Redesigning a minibinder against a mycobacterial Dps protein

The target was the DNA protection during starvation protein (Dps) of Mycolicibacterium smegmatis. Its site was a mostly helical surface, with aromatic side chains flanked by charged ones.

Target sequence: MTSFTIPGLSDKKASDVADLLQKQLSTYNDLHLTLKHVHWNVVGPNFIGVHEMIDPQVELVRGYADEVAERIATLGKSPKGTPGAIIKDRTWDDYSVERDTVQAHLAALDLVYNGVIEDTRKSIEKLEDLDLVSQDLLIAHAGELEKFQWFVRAHLESAGGQLTHEGQSTEKGAADKARRKSA

Starting 80-residue minibinder: QSFAKLPPEESRALYERLRAEALRLRAEVERLRAEGAPPDPELEAELGATKWDFFNIAFLIYVKGSKPERDRVFAQAMSM

In silico complex, binder last:
Amino acid sequence: MTSFTIPGLSDKKASDVADLLQKQLSTYNDLHLTLKHVHWNVVGPNFIGVHEMIDPQVELVRGYADEVAERIATLGKSPKGTPGAIIKDRTWDDYSVERDTVQAHLAALDLVYNGVIEDTRKSIEKLEDLDLVSQDLLIAHAGELEKFQWFVRAHLESAGGQLTHEGQSTEKGAADKARRKSA
Amino acid sequence: QSFAKLPPEESRALYERLRAEALRLRAEVERLRAEGAPPDPELEAELGATKWDFFNIAFLIYVKGSKPERDRVFAQAMSM
């Protein structure tokens, strides 16, 4: 099968870009499912506010996934959007917090956003030498993801939780620390 | 309290009321601290609850807003 190419972008670069974007697509698909998992599992005081903050993030991240998938297709490659692709591409642990408080889930989400944003920024750097059009797309996403994380942190602090999970490397560890500070 | 279904004009009015109240409560907390008074747990709880509601409505306006409104709301939220 002959793939489409973009004028001014070699087939090799198009493939390298598509590989980077596939990792990003899988990251966004994992993220919006994780956000919905939080929505279903948060309980206790202020849970409705978490639902209302989370649901727009789910829809926006789904939109980011669509934009990345469409860019992969524009490059003449086949975007992979199935659960199998998420598992294959995942280099991070599955989200570990279950039925729990607002403070626990927001502290855990902050760590999730750290990982997503760090990985997104690494891809932005790599795209500098590969495809500036794809880089521009991810730059726009990163700006919004950083603001989503800021709102997560603002809500956490307002709920009596603190960013006391510094040094924590797991969502469960962050959740445990936030719960102790709020109790 | 659910804010997601409020009409836009009501959302903006609520935003401004919560912002003003959070600033008022914060100023009172800061005044007591400057005077060397012991912390007032009820006042601090009220500030936290008001900030929670403010950040909630601020985010809802942010995600629906035009660029100028998004920039203004985010800047005001950060200053809280």
């Amino acid at each position: 099968m002959t793939s489409f190419t973009i004028p001014g972008l070699s087939d090799k670069k198009a493939s390298d870009v598509a590989d980077l974007l596939q990792k990003q697509l899988s990251t966004y698909n994992d993220l919006h499912l994780t956000l919905k998992h939080v929505h279903w599992n948060v309980v206790g005081p202020n849970f409705i506010g978490v639902h209302e903050m989370i649901d727009p993030q789910v829809e926006l991240v789904r939109g980011y996934a669509d934009e990345v998938a469409e860019r992969i297709a524009t490059l003449g490659k086949s975007p992979k959007g199935t659960p199998g692709a998420i598992i294959k591409d995942r280099t991070w642990d599955d989200y570990s917090v279950e039925r729990d408080t607002v403070q626990a889930h927001l502290a855990a989400l902050d760590l999730v956003y750290n990982g997503v944003i760090e990985d997104t920024r690494k891809s932005i750097e790599k795209l500098e030498d590969l495809d500036l059009v794809s880089q521009d797309l991810l730059i726009a996403h990163a700006g919004e993801l950083e603001k989503f994380q800021w709102f997560v942190r603002a809500h956490l602090e307002s709920a009596g939780g603190q960013l006391t999970h510094e040094g924590q490397s797991t969502e469960k560890g962050a959740a445990d620390k936030a719960r102790r500070k709020s109790a | 309290q659910s804010f997601a279904k409020l009409p836009p004009e009501e959302s903006r009015a609520l935003y401004e009321r919560l912002r003003a109240e959070a600033l008022r409560l914060r100023a009172e907390v800061e005044r007591l601290r400057a005077e060397g008074a012991p912390p007032d747990p009820e006042l601090e709880a009220e500030l936290g609850a008001t900030k929670w509601d403010f950040f909630n409505i601020a985010f809802l306006i942010y995600v629906k807003g035009s660029k100028p409104e998004r920039d203004r709301v985010f800047a005001q939220a950060m200053s809280m």

The binder's second helix lay against two stretches of the target, Asn46 to Leu60 and Glu144 to Ala159. Its third helix covered target Trp150, and its N-terminal loop reached target Glu52. Every structure and outcome here came from computation, with no assay behind it.

The first variant was F55S+F74E. Binder Phe55, in the second helix, had touched target Trp150, Ala154 and His155, while Phe74, in the third, had met target Lys147, Trp150 and Phe151. Relative to the start, the pair made the predicted interaction far weaker. Ser55 kept only His155, and Glu74 formed a salt bridge with Lys147 but left both rings. The charge pair probably could not repay the lost aromatic contact, though neither mutation was tried alone.

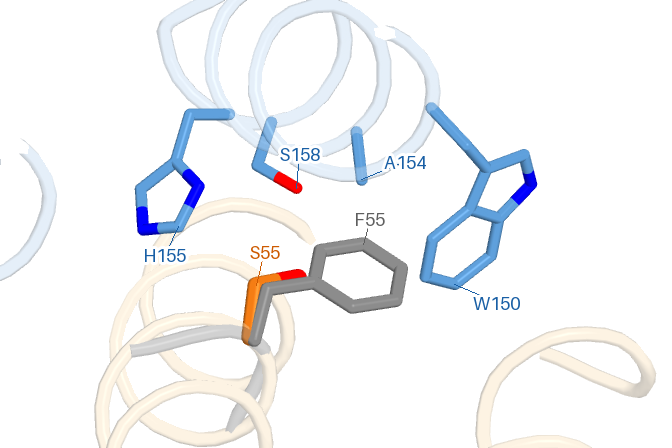
F55S beside target Trp150, Ala154 and His155, with the old side chain gray, the new one orange and target residues blue. Throughout, dashed lines are the polar contacts of just the one model drawn; the description keeps to bonds found in a majority of the models.

F3M+V29L changed binder Phe3, whose backbone hydrogen-bonded to target Glu52, and Val29, a first-helix residue with no steady target contact. Modelled binding moved neither up nor down. Met3 kept the bond, as expected of a backbone contact.

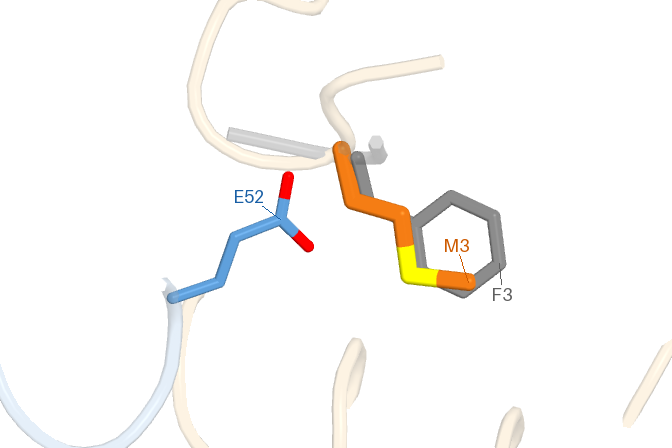
F3M beside target Glu52.

F3N+N56T altered that loop position along with second-helix Asn56, which had a backbone hydrogen bond to target His155. The predicted outcome was a wash. Both backbone bonds survived, and Thr56 added a hydrogen bond to His155 and contact with target Gly49, perhaps offset by small losses elsewhere.

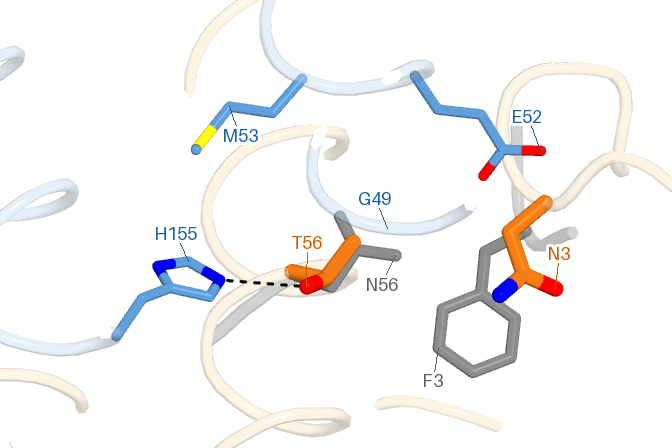
F3N+N56T with target Gly49, Glu52 and His155.

F55K+N56Y replaced the binder's ring beside target Trp150 and its neighbor bonded to target His155. In the model, the binder held the target about as firmly. Lys55 only grazed its surroundings, while Tyr56 met target Gly49, Glu52 and Met53 and hydrogen-bonded to Glu52. A gain at one position may have hidden a loss at the other.

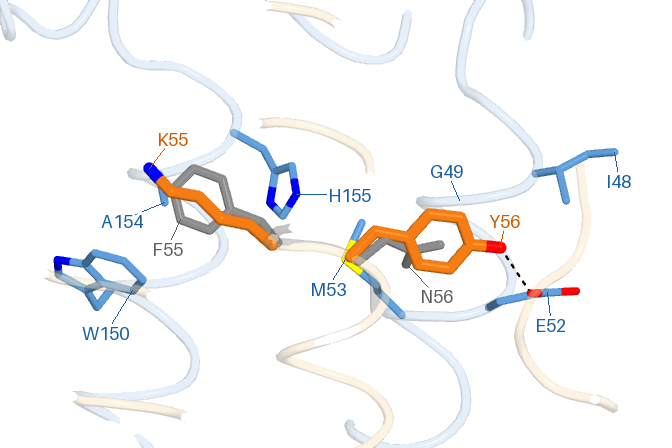
F55K+N56Y with target Gly49, Glu52, Met53 and Trp150.

W52F shrank binder Trp52, which reached from the second helix into a pocket of target Asn46, Gly49, Val50, Val102, Leu106, His155, Ser158 and Ala159. It was predicted to leave binding essentially unchanged. Phe52 lost Gly49, Leu106 and Ser158, but apparently filled enough of the pocket in this setting.

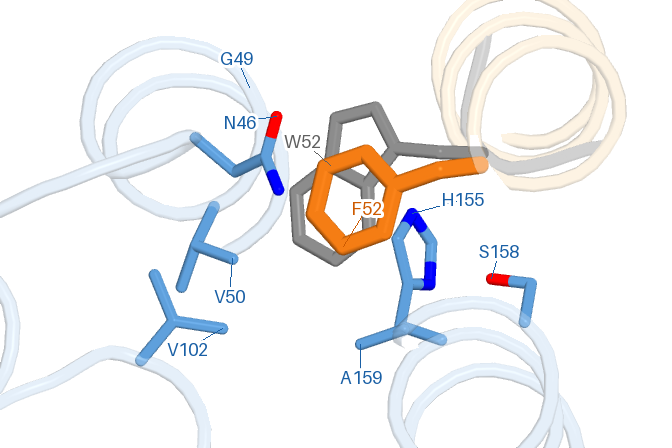
W52F among target Asn46, Val50, Val102 and His155.

F3H+W52N changed the same pocket residue and the loop position bonded to target Glu52. The computed interaction was weaker. His3 kept its backbone bond, while Asn52 hydrogen-bonded to target Asn46, His155 and Ser158 but lost Val50, Val102 and Leu106. Since other mutations at binder position 3 were tolerated, the loss of nonpolar bulk in the pocket was the likelier cause.

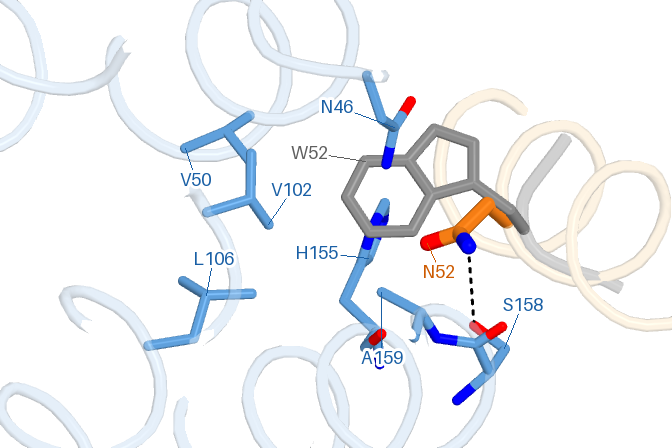
W52N among target Asn46, His155 and Ser158.

M78R replaced binder Met78, which rested on target Trp150 from the third helix. Predicted binding moved upward, and this variant replaced the start as the running best. Arg78 touched the same residue, so the contacts alone did not explain the gain. An attraction between its positive charge and the aromatic ring was one possibility.

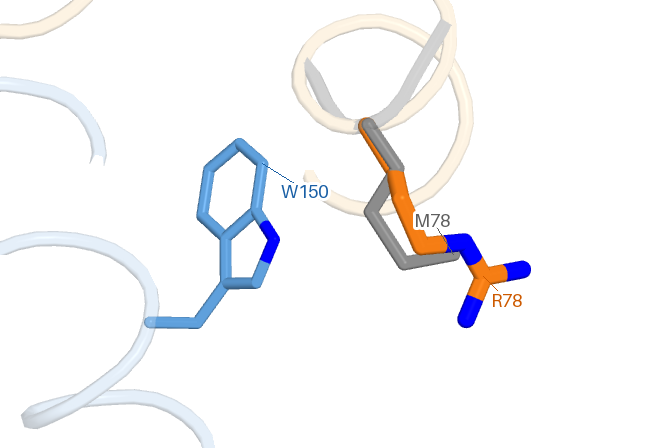
M78R beside target Trp150.

On that background, F55Y added a hydroxyl to the binder ring touching target Trp150, Ala154 and His155. Against the running best, the computed result was a wash. Tyr55 kept those partners and picked up target Ser158 as binder Trp52 lost it, suggesting an even trade.

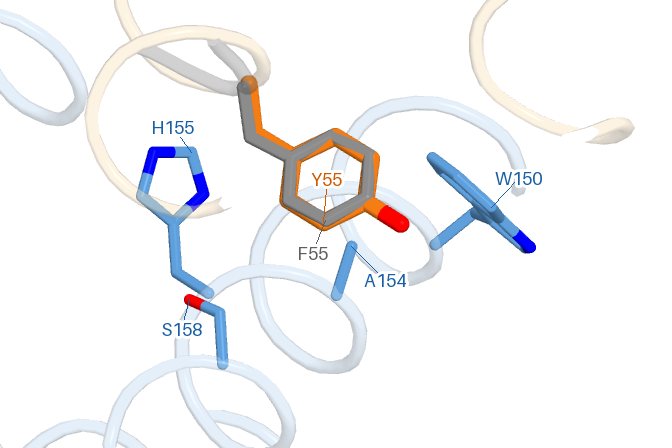
F55Y with target Trp150, Ala154, His155 and Ser158.

W52F was then applied with Arg78 present, where binder Trp52 still filled the pocket around target Val50 and Val102. The binder was predicted to hold the target less firmly. Phe52 reached only target Asn46, Val50 and His155, and binder Phe55 and Asn56 lost their contacts with His155. The smaller ring's effect seemed to depend on the rest of the design.

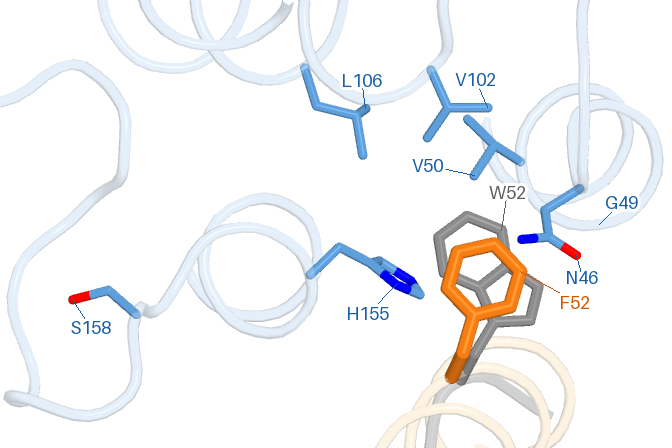
W52F with target Asn46, Val50, Val102 and His155.

N56H replaced binder Asn56, with its backbone bond to target His155. It was predicted to give a better binder and joined M78R in the running best. His56 gave up that bond, lay against target Ile48, Gly49 and Glu52, and hydrogen-bonded to Glu52. A polar ring probably suited this patch, which Tyr56 had also reached.

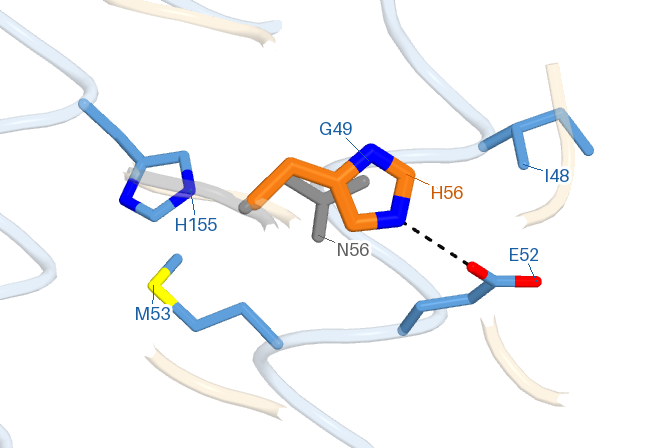
N56H with target Ile48, Gly49, Glu52 and His155.

W52F+F59W paired the pocket mutation with a larger ring at second-helix Phe59, which had touched target Met53, Pro56, Gln57, Phe148 and Phe151. The modelled interaction became slightly stronger, and both mutations were carried forward. Trp59 kept those neighbors and added hydrogen bonds to the backbone of target Glu52 and Met53, while Phe52 lost the pocket's valines. Because W52F alone had never helped, Trp59 and its ring NH were the plausible source, though F59W was not tried separately.

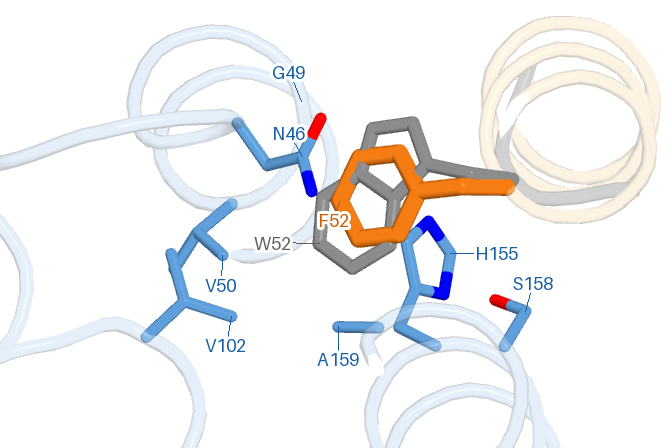
W52F with target Asn46, Gly49, His155 and Ala159.

F55Q+W59N put amides in place of binder Phe55, then touching target Trp150, Ala154 and Ser158, and Trp59, which spanned both target stretches. Predicted binding moved far downward. Gln55 retained Trp150 and Ala154, but Asn59 reached only target Met53 and Phe151, without the backbone bonds. It was probably too small for the space.

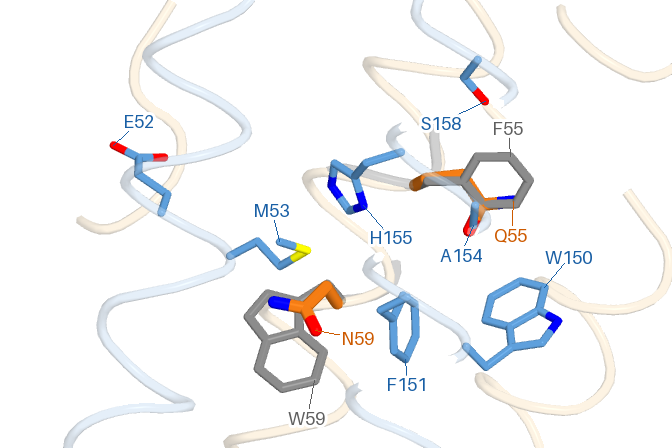
F55Q+W59N with target Met53, Trp150, Phe151 and Ala154.

F55Q+W59L replaced the same binder rings, this time setting a leucine between target Met53 and Phe151. The computed outcome was a large loss. Leu59 touched both and target Phe148, but missed target Pro56, Gln57 and the backbone bonds. Nonpolar character alone seemed insufficient, although the shared F55Q could have contributed to both drops.

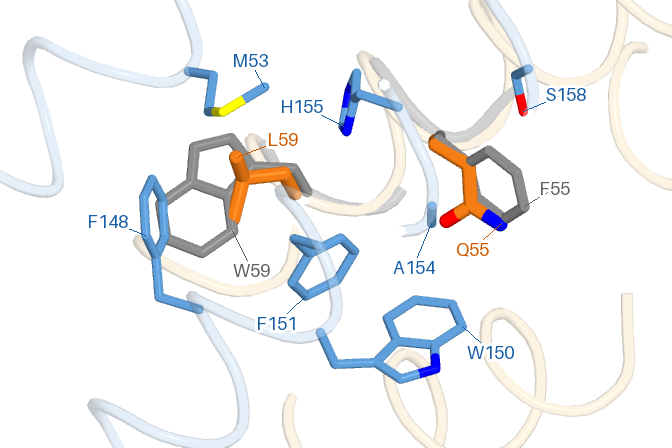
F55Q+W59L with target Met53, Phe148, Trp150 and Phe151.

S2F+A4T changed binder loop residues Ser2 and Ala4, both hydrogen-bonded to target Glu52, the latter through its backbone. In the model, the binder held on about as firmly as the running best. Phe2 traded its bond for contact with target Ile48, and Thr4 added a bond to Glu52, changes that may have cancelled.

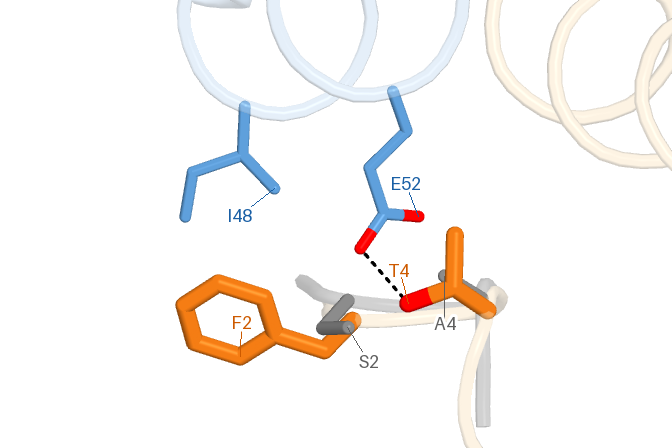
S2F+A4T beside target Ile48 and Glu52.

The best design overall carried W52F+N56H+F59W+M78R. It had a confidently modelled interface and was predicted to bind far better than the start.

Final sequence: QSFAKLPPEESRALYERLRAEALRLRAEVERLRAEGAPPDPELEAELGATKFDFFHIAWLIYVKGSKPERDRVFAQARSM

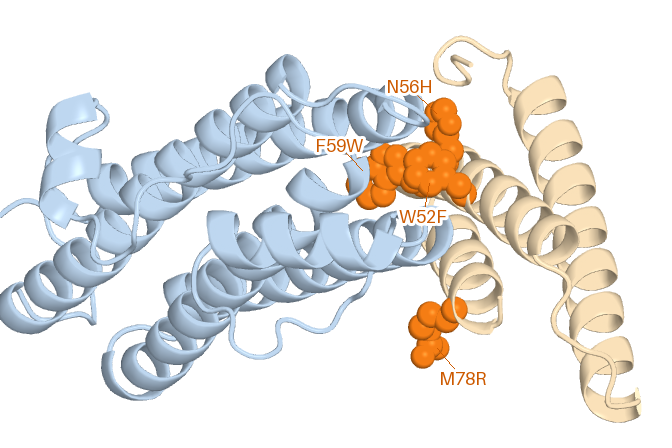
The final complex, with the target pale blue, the binder pale orange and the side chains that differ from the start as orange spheres.

The predictions favored an aromatic face on the binder's second helix: tryptophan at 59 to span target Met53 and Phe151 and bond to the backbone, histidine at 56 toward target Glu52, and phenylalanine or tyrosine at 55. Binder position 52 suited a large ring, with phenylalanine matching tryptophan only in some settings. On the third helix, they favored arginine at 78 against target Trp150, with binder Phe74 retained nearby. Binder Tyr62 bonded to target Glu144 but was never varied, and the N-terminal loop tolerated changes without gaining from them. The mutations to avoid were those that traded aromatic rings at binder positions 52, 55, 59 or 74 for smaller nonaromatic side chains, especially two at once, even when new hydrogen bonds or a salt bridge formed.